Interviewer: An arginine on a strand of our target, a DUF427 domain-containing protein from Alphaproteobacteria, meets both chains of this antibody Fv.

The target sequence: MFVASLGDTVIAKSEDCLVIENNIYFPENDVKTEYLFQTETLTRCPWKGMATYFDIKTMENSVKDGAWSYLRPKSKAKRIKGHIAFWKDVVVKELPAN

The starting design: VH: QVQLVQSGAEVKKPGASVKVSCKASGYTFTDDFFQWVRQAPGQGLEWMGEIVLEHDSTEYTENFKDRVTMTRDTSTSTVYMELSSLRSEDTAVYYCARAPAYTPGEPDKPVWGQGTLVTVSS VL: DIQMTQSPSSLSASVGDRVTITCGASENIGYAVNWYQQKPGKAPKLLIYGAKNLYDGVPSRFSGSGSGTDFTLTISSLQPEDFATYYCQNLLSPSFTFGQGTKVEIK

Computed backbone of the complex, before any changes:
């Protein structure tokens, strides 16, 4: 189980995350996308493809470009399609399964 | 100062192959992406595919995947595009271009080669 | 592959006119769009990157807008050197397709 939080606000919670290059990728359906706002920021990975970025805005906190996603990953990375990863002030913790 | 210099014009018969070269100079490559784009006379731009210079990673559009091969020689900073089974409709100017590497902020300076005219006629 | 559909295919305009060119993507591509200008016999030149950002050295009369599936290139006051063909390009797909182009001609 992974939980992503910004301050006291839970942004994502999932038992179905992928771990790739030490980043935790949450299935989009397990992410509170109402807090995510796509930005113009683009980065390009040689094997994953083009990453798009999102601002995270909650009632109390905001983080510029605090999340990314590969909307159309290259063939080697196709399994990360439909997943969102977090960084900066977003805290991602692994919790025990019960 | 950054340049992409392409090989010269070619005249080919239907069924032949053509290999166009694109040599980069004026800077040091690391993880640059090169794309090939063609333009038939009076027509628009058609993206053919890309290759990563420091990686043997290629992506081709569906229209060309069975006839195009893109290769690289990192020791000479040169990329190649080979198109086989040429037809008259393959008559076009073929461009190589450095695709911008996107990092947060402004992209790297885009650079296009001068173009290579390939004429396919009987 | 993502399809990019430009409108109009061509237009006639006078110096000083406001010109608007649109590009529609077949699916949501966020901001992953570039705009290019091409003059006859020349390679394309980058104008706008990431849908909205003016590339260094490009005149401020050029602007880009939109996100998702609908994108617009605007020339606020057309100049003689702006008579050219304009292309959008998808940057999201493994296949970085171009729109079919919009030719801007002197009226």
């Amino acid at each position: 189980m992974f939980v992503a939080s910004l301050g006291d606000t839970v942004i994502a919670k999932s038992e179905d995350c992928l771990v790739i290059e030490n980043n935790i990728y949450f299935p989009e359906n397990d992410v509170k996308t109402e807090y995510l706002f796509q930005t113009e920021t683009l980065t390009r990975c040689p094997w994953k493809g083009m990453a798009t970025y999102f601002d995270i805005k909650t009632m109390e906190n905001s983080v510029k470009d605090g999340a990314w996603s590969y909307l159309r990953p290259k063939s080697k990375a196709k399994r990360i399609k439909g997943h969102i990863a977090f960084w900066k002030d977003v805290v991602v913790k692994e919790l025990p399964a019960n | 100062q950054v340049q992409l210099v392409q090989s010269g014009a070619e005249v080919k018969k239907p069924g032949a192959s053509v290999k166009v070269s694109c040599k980069a100079s004026g800077y040091t490559f690391t993880d640059d992406f090169f794309q090939w784009v063609r333009q038939a006379p009076g027509q628009g731009l058609e993206w053919m595919g890309e290759i990563v210079l420091e990686h043997d990673s290629t992506e081709y559009t569906e229209n060309f995947k069975d006839r195009v091969t893109m290769t690289r020689d990192t020791s000479t900073s040169t990329v190649y595009m080979e198109l086989s089974s040429l037809r008259s409709e393959d008559t076009a100017v073929y461009y190589c271009a450095r695709a911008p590497a996107y990092t947060p902020g402004e992209p790297d300076k885009p650079v296009w080669g001068q173009g290579t005219l390939v004429t396919v006629s009987s | 592959d993502i399809q990019m559909t430009q409108s109009p295919s061509s237009l006639s305009a006078s110096v000083g006119d406001r010109v608007t060119i649109t590009c529609g993507a077949s699916e949501n591509i966020g901001y992953a769009v570039n705009w290019y200008q091409q003059k006859p016999g020349k390679a394309p030149k980058l104008l706008i990157y990431g849908a909205k950002n003016l590339y260094d050295g490009v005149p401020s009369r050029f602007s880009g807008s939109g996100s998702g599936t609908d994108f617009t290139l605007t020339i606020s006051s057309l100049q003689p050197e702006d008579f050219a063909t304009y292309y959008c390009q998808n940057l999201l797909s493994p296949s970085f397709t171009f729109g079919q182009g919009t030719k801007v001609e002197i009226k």

How is that arginine held?

Designer: It is R44, numbering sequentially along each chain; residues without VH or VL belong to the target. VH E50 forms a salt bridge with it, VH F33 and VL F96 lie against it, and VH Y102 hydrogen-bonds to it backbone to backbone. Every structure and binding verdict here comes from computation, not measurement.

Interviewer: Should VH Y102W with VL L91Y go into affinity maturation?

Designer: Optional; predicted binding seems unaffected. The tryptophan keeps the backbone bond to R44 but leaves L42 and T43. The new tyrosine reaches L42 and M50, while VL A32 loses L42. These changes may cancel out, and the starting design remains the current lead.

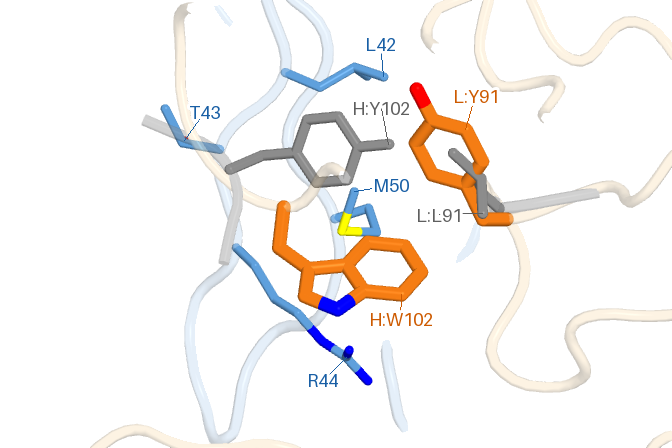
VH Y102W and VL L91Y, old side chains gray and new ones orange, with target L42, T43, R44 and M50 in blue. The close-ups each come from a single predicted structure, whose polar contacts are dashed; the discussion ignores those that don't recur across predictions.

Interviewer: Is VH D32Y with VH P104I tolerated without loss of affinity?

Designer: Yes, and predicted affinity even improves, so both are carried forward. In CDR-H3, the proline touches T41 and T43, whereas isoleucine touches T41 and W87, a plausible hydrophobic partner. VH position 32 has no stable target contact either way, but neither swap can be credited alone.

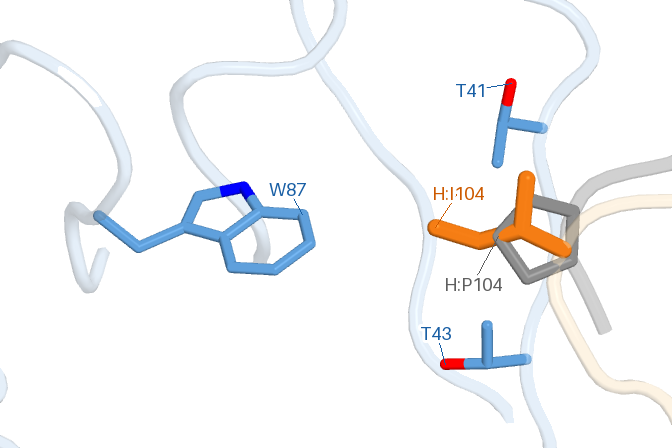
VH P104I with target T41, T43 and W87.

Interviewer: Does the mutant with VL E27Y and VL L92Y bind more tightly than the current lead?

Designer: No; modelled binding is far weaker. In the lead, the glutamate pairs with R72, and the leucine rests against M50, L71 and R72. The mutant cannot be placed reliably, so lost charge pairing and crowding are only possible explanations.

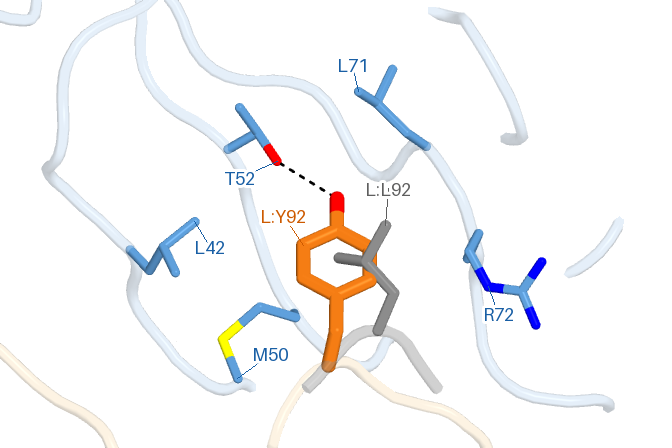
VL L92Y with target M50, T52, L71 and R72.

Interviewer: Should VL Y31D go forward?

Designer: No; it is predicted to undermine binding severely. This CDR-L1 tyrosine lies along T39 and E40. No dependable binding geometry emerges with aspartate, which removes the ring and may be repelled by E40.

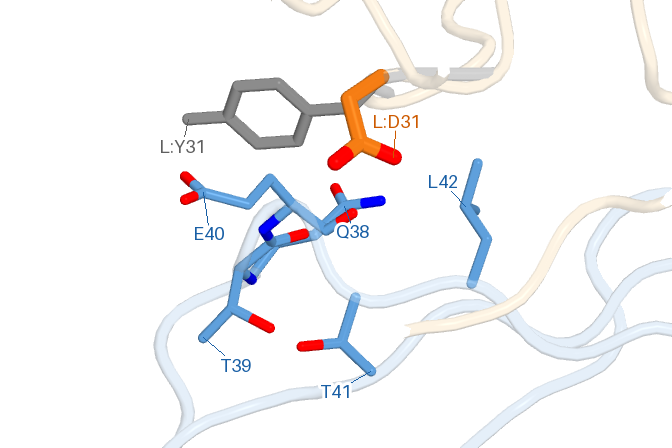
VL Y31D, laid onto the earlier design's pose, with target Q38 through L42.

Interviewer: Can the binder take VH F33D without losing affinity?

Designer: No, the computed loss is large. The CDR-H1 phenylalanine covers R44, C45 and P46. Aspartate gains salt bridges to R44 and K74 but gives up C45 and P46. I infer that extra charge pairs cannot replace the ring's nonpolar packing.

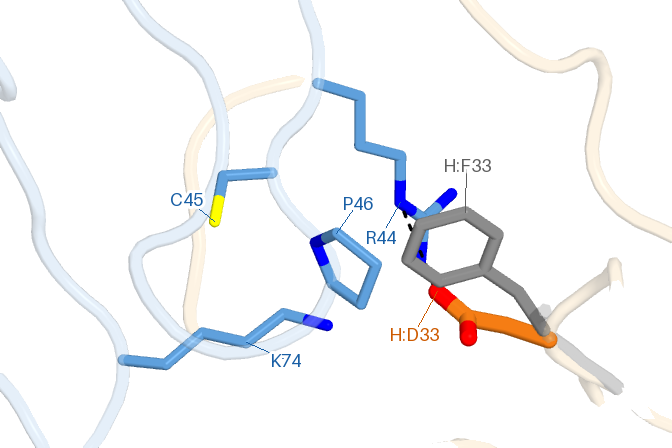
VH F33D with target R44, C45, P46 and K74.

Interviewer: Does VH S57M with VL Y31T tighten binding?

Designer: No; binding is expected to be much weaker. The serine only grazes K76, while the tyrosine sits against T39 and E40. Losing that ring again is my suspicion, but the swaps come together and the mutant's placement is uncertain.

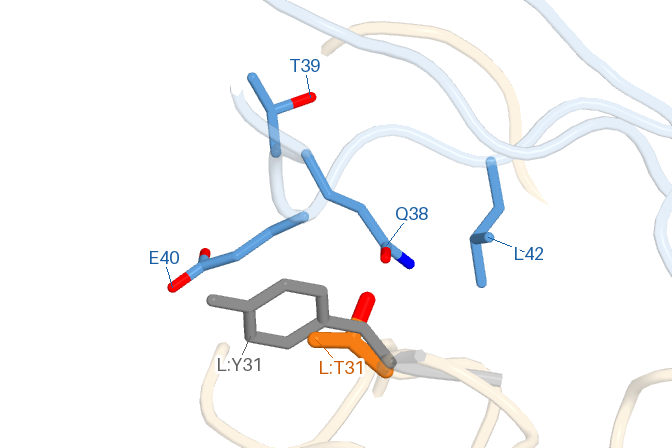
VL Y31T with target Q38, T39, E40 and L42.

Interviewer: Does VL S95V belong in the maturation round?

Designer: Yes; it seems to boost predicted binding, and it joins the current lead. Neither residue at this CDR-L3 position holds a lasting target contact, and VH I104 loses W87, so the contacts don't explain the gain.

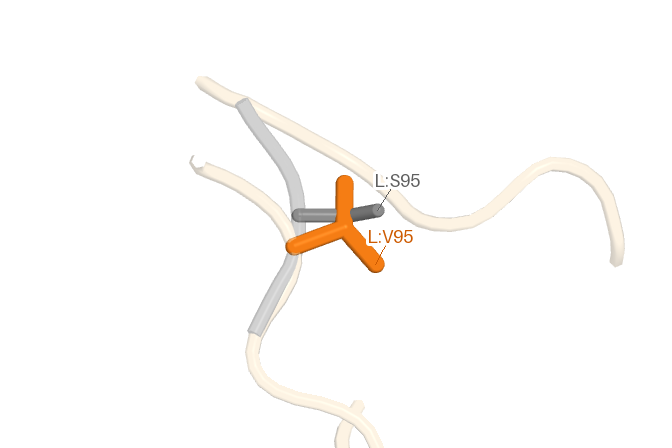
VL S95V, with no target residue close enough to draw.

Interviewer: Is VL Y31R with VL F96G tolerated?

Designer: No, predicted affinity drops sharply. Two aromatic rings go at once, one from T39 and E40, the other from R44. Arginine might seem a natural partner for E40, but there is no trustworthy model of the complex to show such a pair.

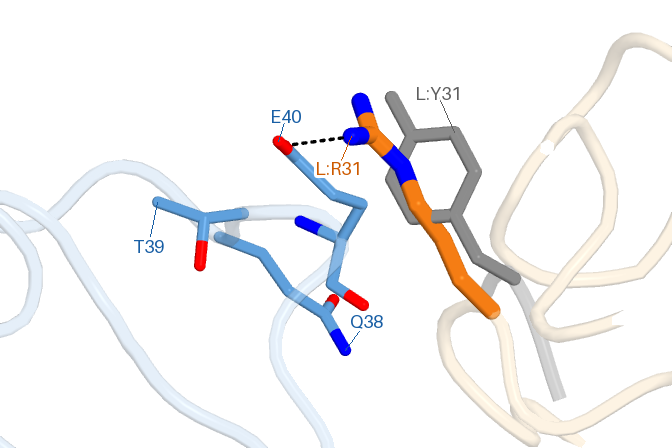
VL Y31R with target Q38, T39 and E40.

Interviewer: Does the mutant with VH S57Y and VL L92G bind more tightly?

Designer: No; computed binding is weaker. Where serine just brushes K74, tyrosine reaches P46, W47 and K76. Glycine exchanges the leucine's contacts with L71 and R72 for a backbone hydrogen bond to R72. Losing the leucine may outweigh the added contacts, though neither swap is isolated.

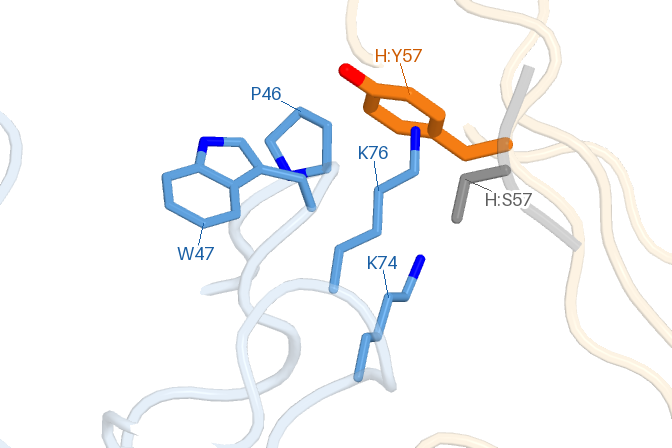
VH S57Y with target P46, W47, K74 and K76.

Interviewer: Should VL E27F with VL L92P be taken into maturation?

Designer: No; the pair seems to damage predicted binding badly, with no convincing placement on the target. It removes the acid that pairs with R72 and the leucine beside L71 and R72. Proline might also distort CDR-L3.

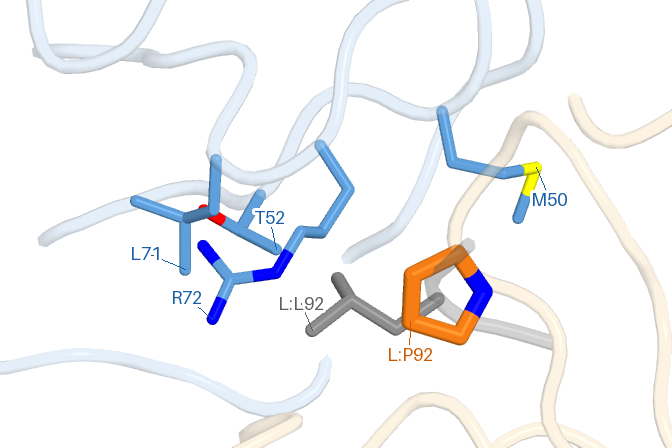
VL L92P with target M50, T52, L71 and R72.

Interviewer: Does affinity hold with VH D56Q and VL L92I?

Designer: No, modelled affinity falls. VH position 56 makes no consistent target contact before or after. Isoleucine keeps the leucine's L71 and adds M50 and T52, but leaves R72. Branching nearer the backbone may fit this spot less well, although the VH swap could contribute.

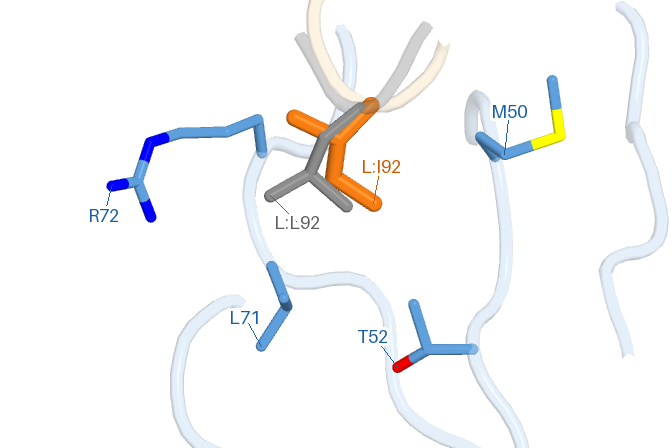
VL L92I with target M50, T52, L71 and R72.

Interviewer: Is binding tighter with VL E27D and VL Y31W?

Designer: No; it is predicted to be far weaker. Aspartate still bridges to R72, and tryptophan keeps T39 and E40 while adding Q38. The contacts don't account for the loss, but preserving charge and aromatic character is apparently not enough.

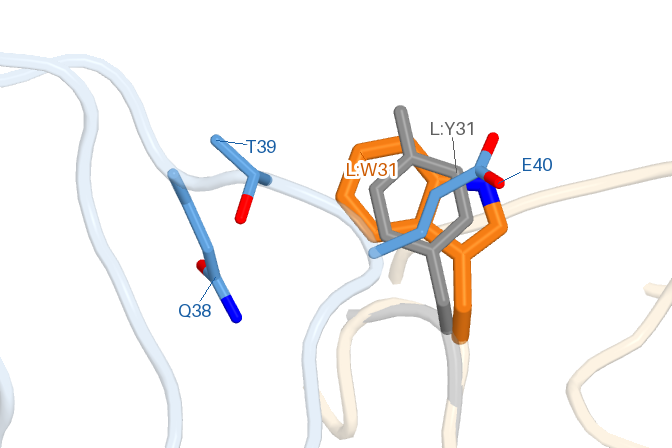
VL Y31W with target Q38, T39 and E40.

Interviewer: Should VL L92F go forward?

Designer: No; it seems to weaken binding in the prediction. Phenylalanine meets L71 and R72 just as leucine does. With the same partners, the cause is unclear; perhaps a rigid ring fits less comfortably.

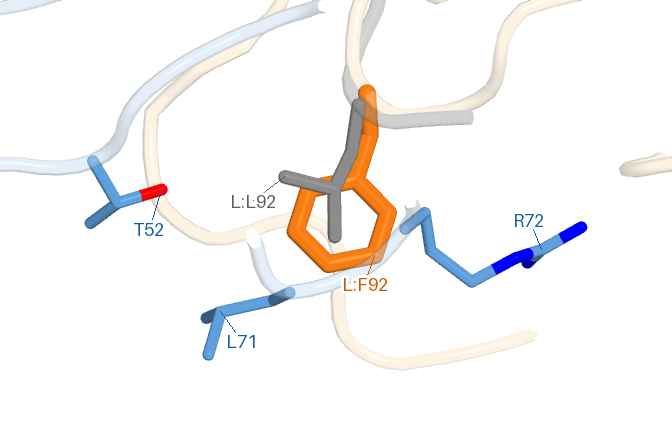
VL L92F with target T52, L71 and R72.

Interviewer: Is VH A101I with VH D108S tolerated?

Designer: Yes, and computed affinity even rises, making this the current lead. Neither CDR-H3 position steadily touches the target, before or after. Elsewhere, VH Y102 gains packing against R44, and VL F96 against M50, which suggests an indirect effect through loop shape.

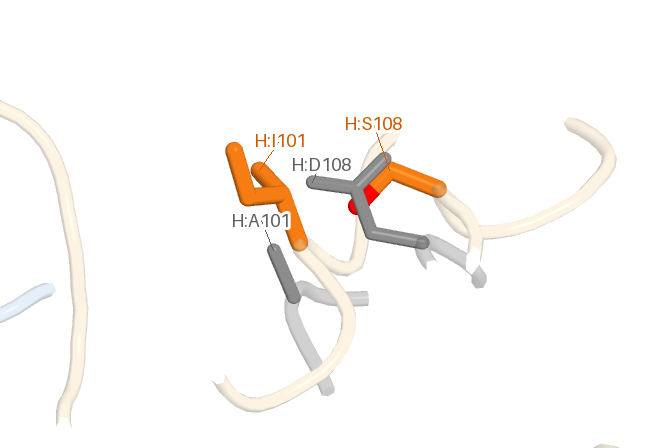
VH A101I and VH D108S, with no target residue close enough to draw.

Interviewer: Does the mutant with VL N53K and VL L91E bind more tightly than the current lead?

Designer: No; expected binding is much weaker. The lysine, like the asparagine, only skims E40. The glutamate replaces a leucine lightly touching L42 and M50 and forms a salt bridge with R44, while VH E50 switches from R44 to K74. The new acid may be displacing a useful partner.

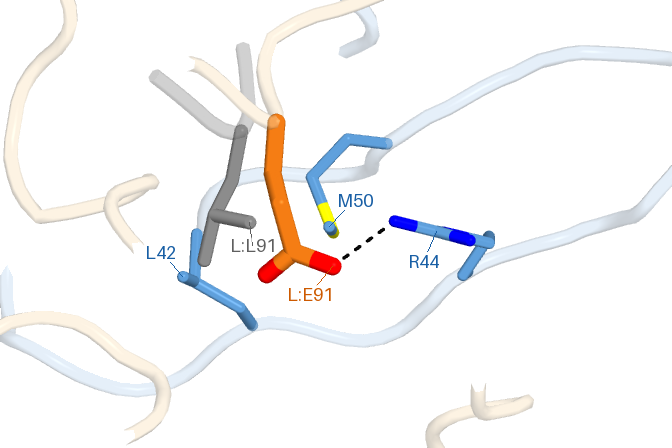
VL L91E with target L42, R44 and M50.

Interviewer: Should VH P100L with VL L92F go into maturation?

Designer: No; predicted binding suffers greatly. Phenylalanine keeps R72 and adds L71, and VH position 100 still has no stable target contact. VH Y102 shifts its packing from R44 to L42, VL A32 loses L42, and VL F96 loses M50. Since VL L92F alone costs less in an earlier lead, removing the proline may add harm by reshaping CDR-H3.

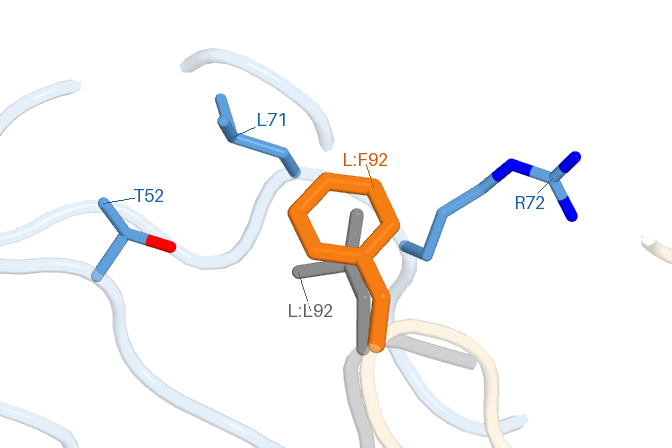
VL L92F with target T52, L71 and R72.

Interviewer: Which design comes out best overall?

Designer: The one carrying VH D32Y, VH A101I, VH P104I, VH D108S and VL S95V. It is predicted to bind far better than the start, with a confidently modelled interface in which VH I104 now rests on T43 and Y53.

Its sequence: VH: QVQLVQSGAEVKKPGASVKVSCKASGYTFTDYFFQWVRQAPGQGLEWMGEIVLEHDSTEYTENFKDRVTMTRDTSTSTVYMELSSLRSEDTAVYYCARAPIYTIGEPSKPVWGQGTLVTVSS VL: DIQMTQSPSSLSASVGDRVTITCGASENIGYAVNWYQQKPGKAPKLLIYGAKNLYDGVPSRFSGSGSGTDFTLTISSLQPEDFATYYCQNLLSPVFTFGQGTKVEIK

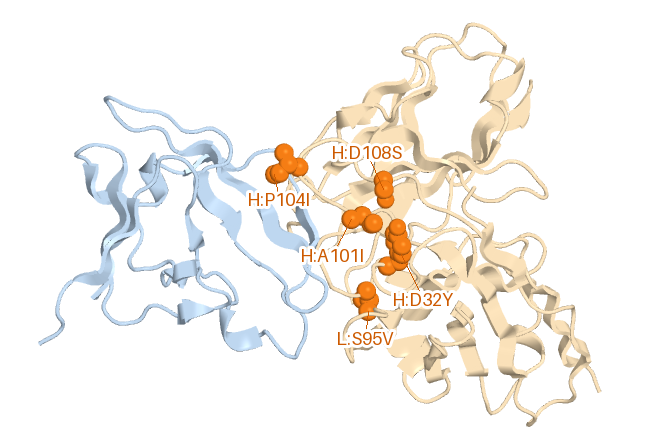
The whole final complex, target pale blue and binder pale orange, with side chains that differ from the start as orange spheres.

Interviewer: So what does this target want from a binder?

Designer: The predictions favor surrounding R44 with aromatic rings at VH F33, VH Y102 and VL F96, plus one acid, VH E50. They favor tyrosine at VL position 31 along Q38 to E40, with VL K52 pairing with E40. At R72, the preferred arrangement is VL E27 for charge and VL L92 for packing, though that glutamate is never changed alone.

They disfavor new acids beside R44, even ones that form salt bridges, and replacing VL Y31 or VL L92, even with similar residues. The predicted gains come from mostly more hydrophobic swaps in the loops, largely at positions without steady target contact, while the side chains holding R44, E40 and R72 stay as they are.